Interviewer: The target is a DUF4248 domain-containing protein from Bacteroidaceae: MKTEKSMNEMKDEDLRPFHLRTYSKEELAMLYNPATPVTNAIGTLAKWIRGNKALAAELAAVGYNRYRRSFTPLEVSLLVKYLGEP

The starting antibody Fv, numbered sequentially along each chain, is: VH: QVQLVESGGGVVRPGRSLRLSCAASGFTFSSYNMNWVRQAPGKGLEWVAYINYDSSIIYYRDSVKGRFTISRDDSKNTLYLQMNSLRTEDTAVYYCAREARLRGFPGGTFYAIDVWGLGTTVTVSS VL: DIVMTQSPLSLSVTPGEPASISCRSSQSVELGEDNTRLDWYLQKPGHSPQLLIYLASLIYSGVPDRFSGSGSGTEYTLKISRVEAEDVGVYYCMQRLERPYTFGQGTKLEIK

Co-folded model of the target and the binder:
């Protein structure tokens, strides 16, 4: 029988490389939350950014604002640093 | 079963070299970041070196930088630590350690050292 | 380097009783809410370390739920609600906020 605790660990087939590149907000939000509607996924990612003051500050320092439709590779690297990889 | 088995330890005089190997099994080795961690006799744990899954990112603790080289051969599922110019303070049990992506909160994944090898003993003495 | 300081350095516990181990870091190891780069390991006598807790509070797969982690900022705690004989060993906290990764000096847990 599987134990519920084995769900913390990523399985080998789930360990695909995550590439640092430009992502649209839609694309990246859906990578983090693939089982939700796209508008909910975008809102959830925005909530995570707002809830992480250090992340929000570093994003602002490199020119990010909440109205942009994509993340640059540098902004993606900051998201991954604070929120983990999708 | 996930397993890491180190080999290549031994007793050597200062200034000599050793090469440690770590044989990995039970998982897709090429997907995981790897570390070496050591433990001097009767002492605590000390991180030594890191290599990511594709060898594009490598780090060393300052005291071994320039003397030790971490590498991997994914075709052989093996991690290596080449140790040159060994010193008495390098005497320790050396562990290889797997760094896996684990689910965190709120939803991303984070790397953590989750599985350690059995260890191999390196003794550097005159 | 971030210095990790554990207390106590040793403790003896009667089986079935709780145990608590503290870890203090020389600077915060948090990267915002729910992202604390602090992990706990157990090294049983004669064995290599095993992961117990990651991100300060998440229980690793296969670890009994009598283990728990908590804390914030620079102060963190590992708790064992009912100590068992198999829990004997040395407990280490480790930070992975920045390299070099650093460990506490260890807390040896023994059974009375």
């Amino acid at each position: 029988m599987k134990t519920e605790k084995s769900m913390n660990e990523m399985k080998d087939e789930d360990l695909r490389p995550f590439h640092l590149r430009t992502y649209s907000k839609e694309e990246l939000a859906m990578l983090y939350n693939p089982a939700t509607p796209v508008t909910n996924a975008i809102g959830t990612l925005a909530k995570w950014i707002r809830g992480n003051k250090a992340l929000a500050a570093e994003l602002a320092a490199v020119g990010y604002n909440r109205y942009r439709r994509s993340f640059t590779p540098l902004e993606v690297s900051l998201l991954v640093k604070y929120l983990g990889e999708p | 079963q996930v397993q890491l088995v180190e080999s290549g330890g031994g007793v050597v005089r200062p200034g000599r070299s050793l090469r440690l190997s770590c044989a990995a099994s039970g998982f897709t080795f090429s997907s995981y970041n790897m570390n070496w961690v050591r433990q001097a006799p009767g002492k605590g744990l000390e991180w030594v070196a890191y290599i990511n899954y594709d060898s594009s990112i490598i780090y060393y603790r300052d005291s071994v930088k320039g003397r030790f080289t971490i590498s991997r051969d994914d075709s052989k599922n093996t991690l290596y630590l080449q140790m040159n110019s060994l010193r008495t303070e390098d005497t320790a049990v050396y562990y290889c350690a797997r760094e896996a992506r684990l689910r965190g909160f709120p939803g991303g994944t984070f790397y953590a050292i989750d599985v350690w090898g059995l260890g191999t003993t390196v003794t550097v003495s005159s | 380097d971030i210095v990790m300081t554990q207390s106590p350095l040793s403790l003896s516990v009667t089986p079935g009783e709780p145990a608590s181990i503290s870890c203090r870091s020389s600077q915060s190891v948090e990267l915002g809410e729910d992202n604390t780069r602090l992990d706990w390991y157990l090294q049983k006598p004669g064995h290599s370390p095993q992961l117990l807790i990651y991100l300060a509070s998440l229980i690793y797969s296969g670890v009994p739920d009598r283990f728990s982690g908590s804390g914030s900022g620079t102060e963190y705690t590992l708790k064992i609600s009912r100590v068992e004989a198999e829990d004997v060993g040395v407990y280490y906290c480790m930070q992975r906020l920045e390299r070099p990764y650093t460990f506490g000096q260890g807390t040896k847990l023994e059974i009375k």

Designer: All structures and binding effects here are computed by a model, not measured.

Interviewer: The first trial puts tyrosine in place of heavy-chain Phe105 and serine in place of heavy-chain Thr109. How would you characterise the outcome?

Designer: Predicted binding is about unchanged, so the start remains the incumbent. Neither ring at 105 touches the target steadily. Serine keeps the backbone-to-backbone hydrogen bond with target Glu85 but loses threonine's side-chain bond to that backbone and its packing against target Met10. The pose also shifts.

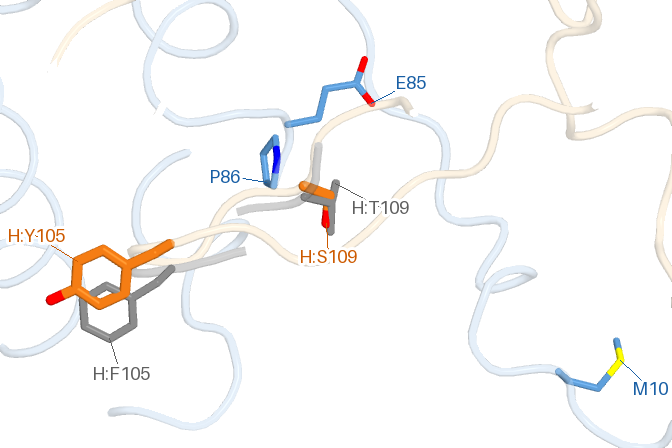
Heavy-chain Thr109 to serine and Phe105 to tyrosine, with old side chains gray, new ones orange, and target Met10, Glu85 and Pro86 blue. Here and below, any dashes link polar atoms that lie close in one sampled model; a bond that most other predictions lack is treated as absent in the text.

Interviewer: Does serine in place of light-chain Ile59 improve binding?

Designer: No, it's predicted to be roughly neutral and isn't kept. This CDR-L2 isoleucine only grazes target Lys5 and Asn8, and serine makes no lasting contact, so little seems to be lost.

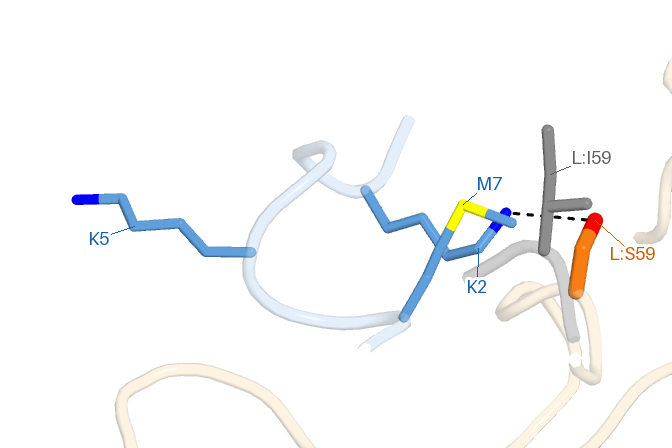
Light-chain Ile59 to serine, with target Lys2, Lys5 and Met7.

Interviewer: Would leucine in place of heavy-chain Arg101, with asparagine in place of light-chain Tyr60, mature affinity?

Designer: No, predicted affinity erodes sharply, and no reliable pose emerges. Arg101, in CDR-H3, forms a salt bridge with target Glu85, hydrogen-bonds to the backbone of target Arg16 and Pro86, and lies against target Met10 and Leu15. Leucine cannot supply those polar bonds. Since Tyr60 only skims the target, the arginine is the likelier cause, though the trial doesn't separate them.

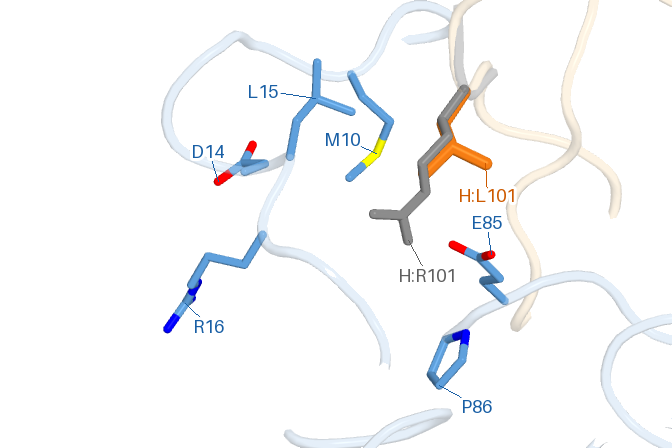
Heavy-chain Arg101 to leucine, overlaid on the incumbent's pose, with target Met10, Leu15, Arg16, Glu85 and Pro86.

Interviewer: What comes of glutamate in place of light-chain Ser61?

Designer: Modelled binding is much the same, and serine stays. It brushes target Ser6 and Asn8, whereas glutamate brings a like charge near target Glu9, apparently tolerable at this edge.

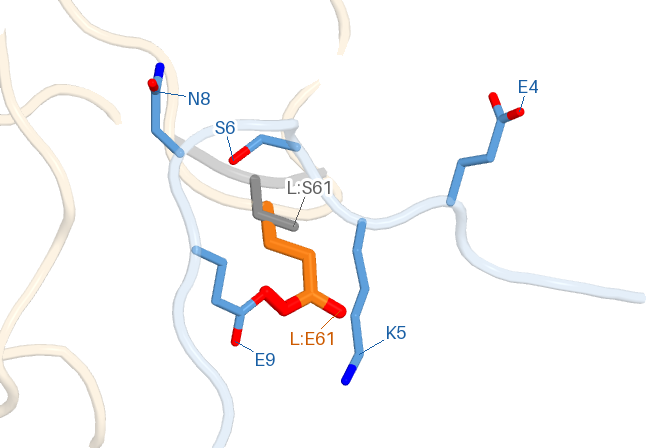
Light-chain Ser61 to glutamate, with target Ser6, Asn8 and Glu9.

Interviewer: Does leucine in place of heavy-chain Phe27 help?

Designer: No, it's roughly neutral in the prediction, so the incumbent stands. Either hydrophobic side chain at this CDR-H1 position only just reaches target Asp12.

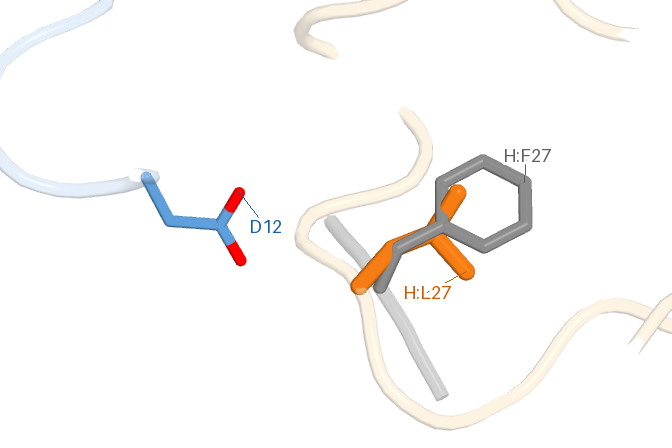
Heavy-chain Phe27 to leucine, with target Asp12.

Interviewer: Would threonine in place of heavy-chain Arg103, with isoleucine in place of heavy-chain Phe110, be affinity-maturing?

Designer: No, computed affinity falls steeply, leaving no dependable pose. In the incumbent's CDR-H3, Arg103 rests against target Asn8 and Met10, and Phe110 covers target Leu83 and Gly84. Smaller, branched side chains may fit these surfaces poorly, but either replacement could be responsible.

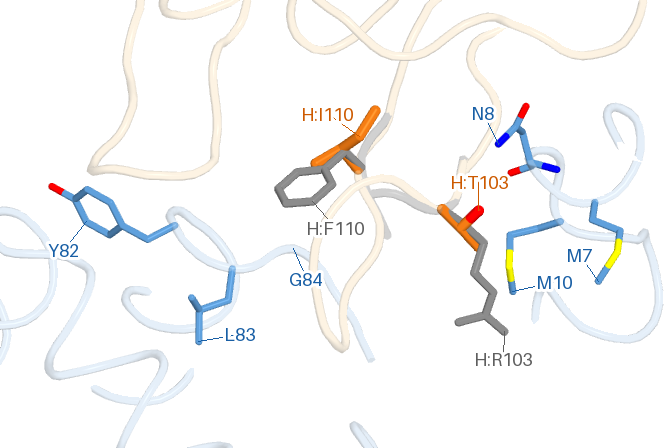
Heavy-chain Arg103 to threonine and Phe110 to isoleucine, overlaid on the incumbent's pose, with target Asn8, Met10, Leu83 and Gly84.

Interviewer: How does asparagine in place of heavy-chain Tyr32 fare?

Designer: Predicted binding is about unchanged, and tyrosine stays. Asparagine gives up the hydrogen bond to target Asp12 and the packing against target Leu15, which suggests these are dispensable here.

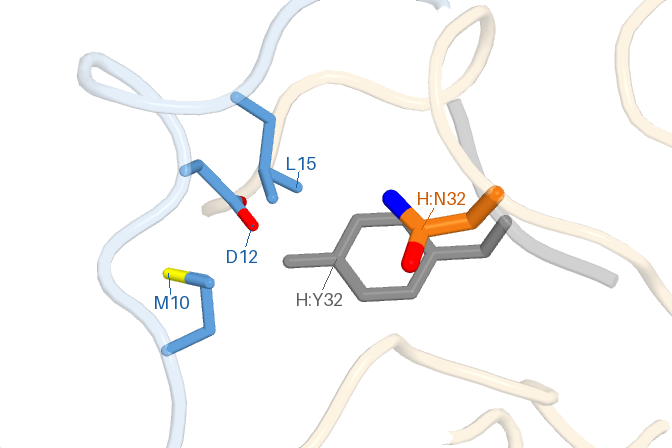
Heavy-chain Tyr32 to asparagine, with target Met10, Asp12 and Leu15.

Interviewer: Does tryptophan in place of heavy-chain Thr109 improve binding?

Designer: No, it makes predicted binding far worse, and the antibody cannot be placed with confidence. Threonine sits against target Met10 and bonds to the backbone of target Glu85. So close an approach probably leaves no room for an indole ring.

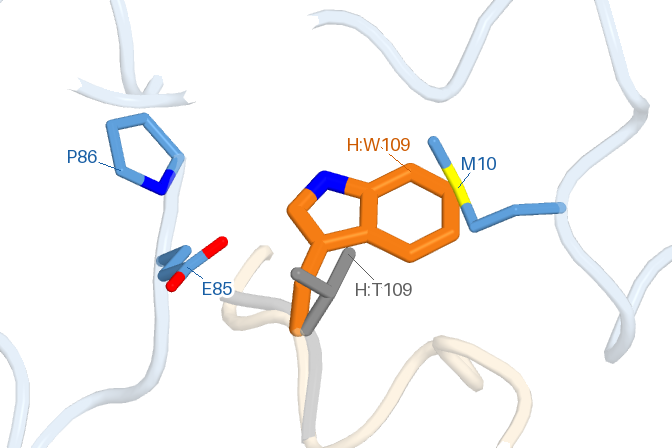
Heavy-chain Thr109 to tryptophan, overlaid on the incumbent's pose, with target Met10, Glu85 and Pro86.

Interviewer: Would lysine in place of heavy-chain Tyr32, with serine in place of heavy-chain Gly108, mature affinity?

Designer: No, expected affinity erodes, and the pose is uncertain. Losing the tyrosine's contacts is tolerated with asparagine, so suspicion falls on lysine's charge or on the serine. Gly108 lies lightly along target Leu83 to Glu85, where a side chain might crowd or stiffen CDR-H3.

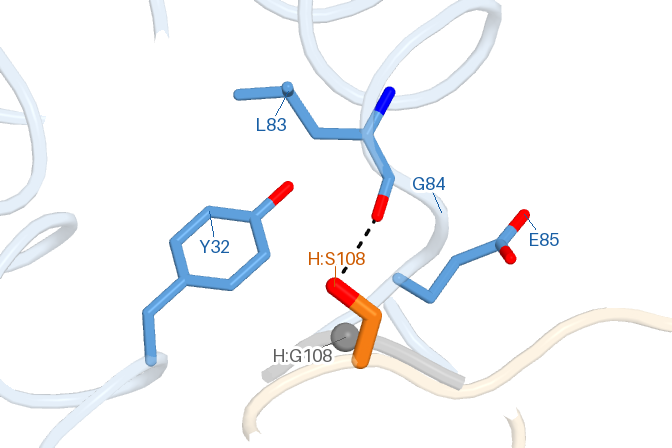
Heavy-chain Gly108 to serine, with target Tyr32, Leu83, Gly84 and Glu85.

Interviewer: Characterise asparagine in place of heavy-chain Ser31, together with glutamine in place of light-chain Glu33.

Designer: Predicted binding improves, and this becomes the incumbent. Serine grazes only target Leu15, while asparagine also brushes target Asp12, Arg16 and Pro17. Glutamine removes a charge but keeps the same faint contact with target Gly51 and Asn52. Neither can take sole credit, and such slight contacts don't clearly explain the gain.

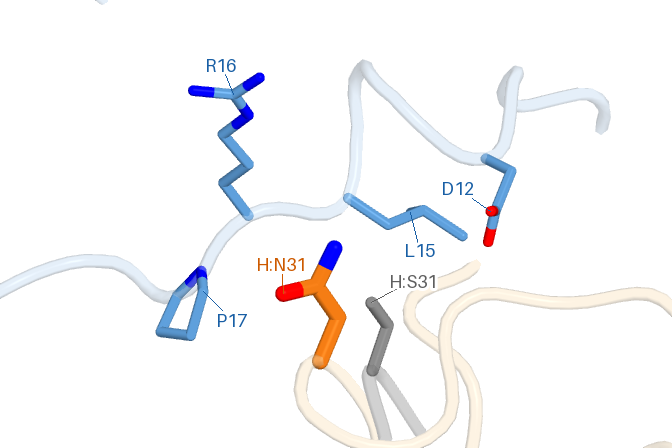
Heavy-chain Ser31 to asparagine, with target Asp12, Leu15, Arg16 and Pro17.

Interviewer: Does arginine in place of light-chain Ile59 improve binding?

Designer: Yes, predicted binding improves greatly, making this the new incumbent. Isoleucine skims target Glu4 and Lys5, and arginine merely skims target Asn8, so direct contact doesn't account for it. The pose shifts, however: heavy-chain Thr28 now hydrogen-bonds to target Asp14, and heavy-chain Asn31 settles against target Pro17. Positive charge may suit the target's acidic N-terminal stretch, which would fit serine's lack of effect.

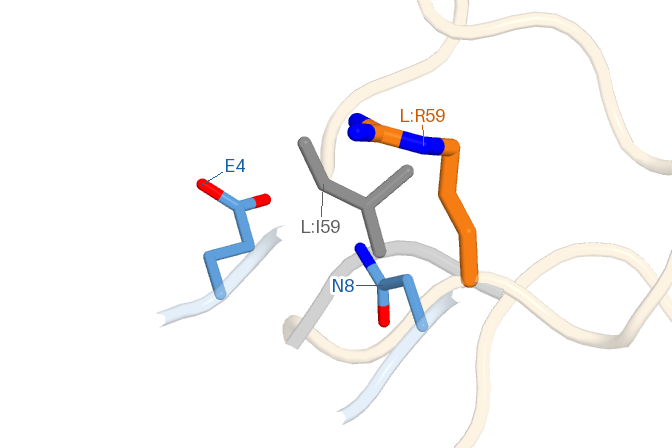
Light-chain Ile59 to arginine, with target Glu4 and Asn8.

Interviewer: Would leucine in place of heavy-chain Tyr111, with glutamate back in place of light-chain Gln33, mature affinity?

Designer: No, modelled affinity erodes badly. Tyr111 both packs against and hydrogen-bonds to target Glu85; leucine does neither, and the pose moves. Light-chain residue 33 keeps its faint contacts, so I suspect the lost tyrosine, although the restored charge may contribute.

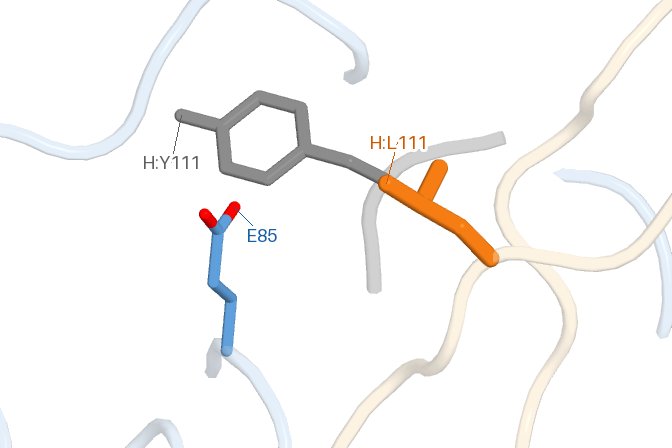
Heavy-chain Tyr111 to leucine, with target Glu85.

Interviewer: What is the outcome of arginine in place of heavy-chain Phe27?

Designer: Predicted binding is impaired. Phenylalanine hardly reaches target Asp14, while arginine gains a salt bridge with target Glu13. But the pose shifts, and heavy-chain Thr28 loses its hydrogen bonds to target Asp14. The new bridge seems not to repay the disturbance around it.

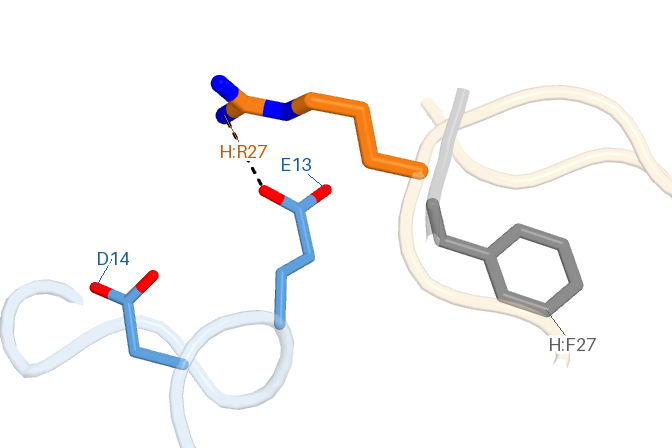
Heavy-chain Phe27 to arginine, with target Glu13 and Asp14.

Interviewer: Does tryptophan in place of heavy-chain Asn31, with asparagine in place of heavy-chain Phe110, improve binding?

Designer: No, computed binding is far worse. In a shifted pose, tryptophan keeps contact with target Pro17 and trades target Leu15 for Arg16, while Asn110 loses hold of target Leu83 and Gly84. Both trials removing Phe110 fare badly, which implicates its ring without isolating it.

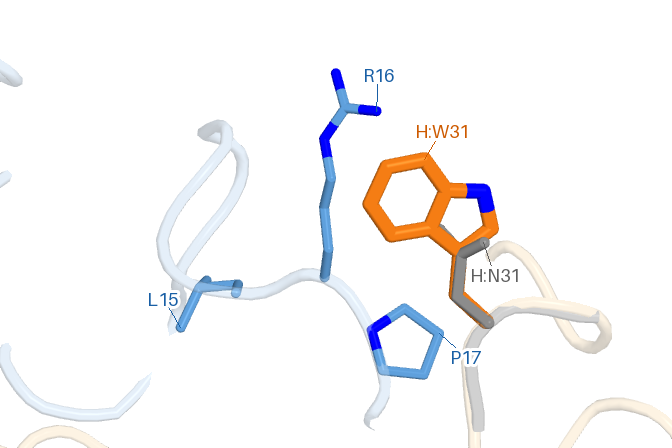
Heavy-chain Asn31 to tryptophan, with the incumbent overlaid on the new pose beside target Leu15, Arg16 and Pro17.

Interviewer: Would serine in place of heavy-chain Thr109, now by itself, be affinity-maturing?

Designer: No, predicted affinity drops sharply. Serine again keeps the backbone pairing with target Glu85 and loses the side-chain bond. The pose shifts too, breaking heavy-chain Thr28's bonds to target Asp14. Since serine is tolerated alongside Tyr105 in the starting heavy chain, its cost seems to depend on context; threonine may steady this particular pose.

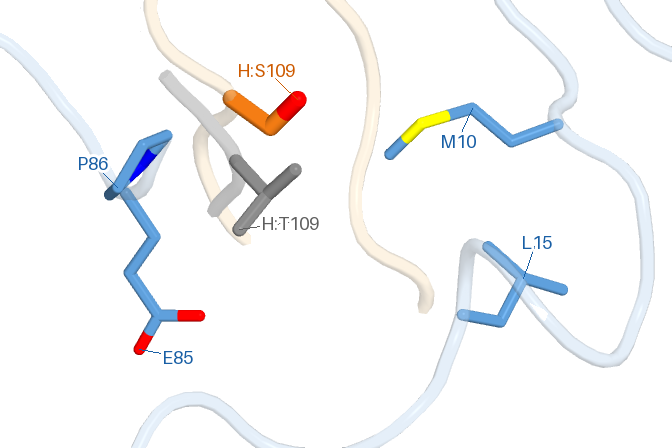
Heavy-chain Thr109 to serine, with target Met10, Leu15, Glu85 and Pro86.

Interviewer: How would you characterise leucine in place of both heavy-chain Pro106 and light-chain Tyr101?

Designer: Modelled binding is impaired. Proline nestles against target Trp48 and Leu83, while leucine keeps only Trp48 and the pose moves. Proline's rigidity may help shape CDR-H3. Light-chain residue 101 has no steady target contact either way, but could act indirectly.

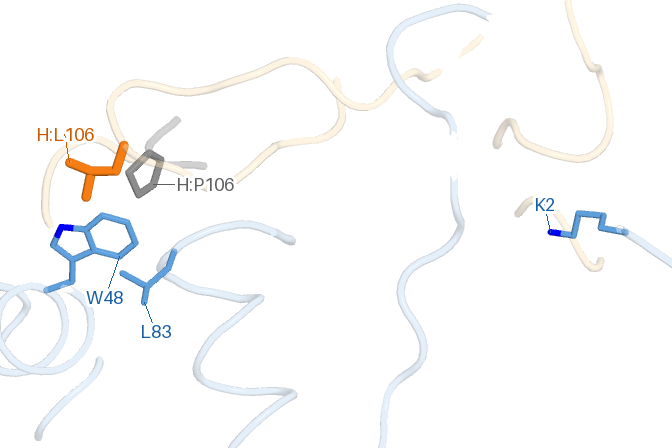
Heavy-chain Pro106 to leucine, with target Lys2, Trp48 and Leu83.

Interviewer: Does asparagine in place of light-chain Leu58 improve binding?

Designer: No, it makes predicted binding much worse. Leucine's light touch on target Met7 disappears, as does heavy-chain Phe105's packing against target Lys2, yet other contacts form. These changes don't explain so large a drop.

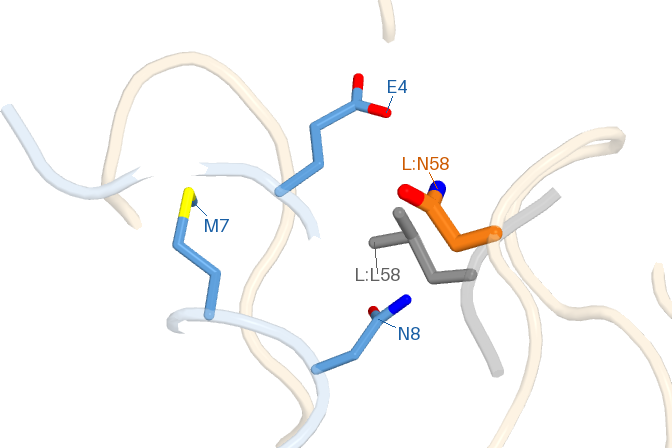
Light-chain Leu58 to asparagine, with target Glu4, Met7 and Asn8.

Interviewer: Which design ranks highest overall?

Designer: The one carrying heavy-chain Asn31 with light-chain Gln33 and Arg59. It is predicted to bind far better than the start, with moderate confidence in its interface.

Its sequence is: VH: QVQLVESGGGVVRPGRSLRLSCAASGFTFSNYNMNWVRQAPGKGLEWVAYINYDSSIIYYRDSVKGRFTISRDDSKNTLYLQMNSLRTEDTAVYYCAREARLRGFPGGTFYAIDVWGLGTTVTVSS VL: DIVMTQSPLSLSVTPGEPASISCRSSQSVELGQDNTRLDWYLQKPGHSPQLLIYLASLRYSGVPDRFSGSGSGTEYTLKISRVEAEDVGVYYCMQRLERPYTFGQGTKLEIK

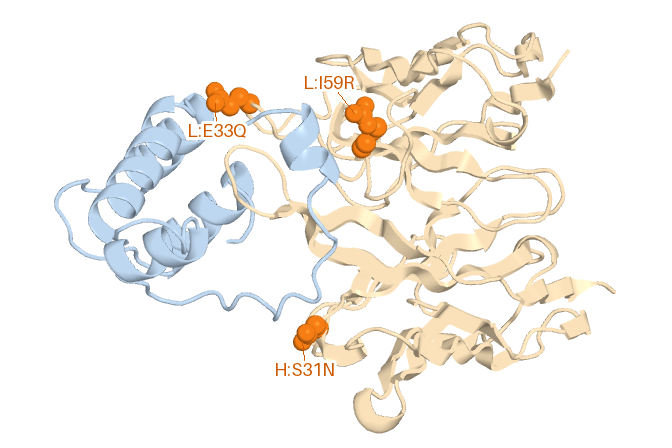
The whole final complex, with the target pale blue, the binder pale orange and side chains that differ from the start as orange spheres.

Interviewer: What does this target want from a binder?

Designer: The predictions favor a CDR-H3 that grips the target's C-terminal end. Around target Glu85, that means a positive heavy-chain Arg101, a compact hydroxyl-bearing Thr109 and a hydrogen-bonding aromatic Tyr111. Beside them, the rings of heavy-chain Pro106 and Phe110 cover target Trp48, Leu83 and Gly84. Of these binder positions only 109 is varied alone, so the others rest on contacts and paired replacements.

Further out, light-chain Asn35 and Arg37 bond to the target backbone around Lys81, and heavy-chain Thr28 bonds to target Asp14. The predictions also favor arginine at light-chain 59 and hydrophobic leucine at light-chain 58, despite their slight contacts, and the pair of neutral amides at heavy-chain 31 and light-chain 33.

They argue against enlarging or trimming heavy-chain Thr109 in this design, stripping CDR-H3 of its arginines or contacting rings, putting asparagine at light-chain 58, and adding a peripheral salt bridge at the expense of neighbouring hydrogen bonds.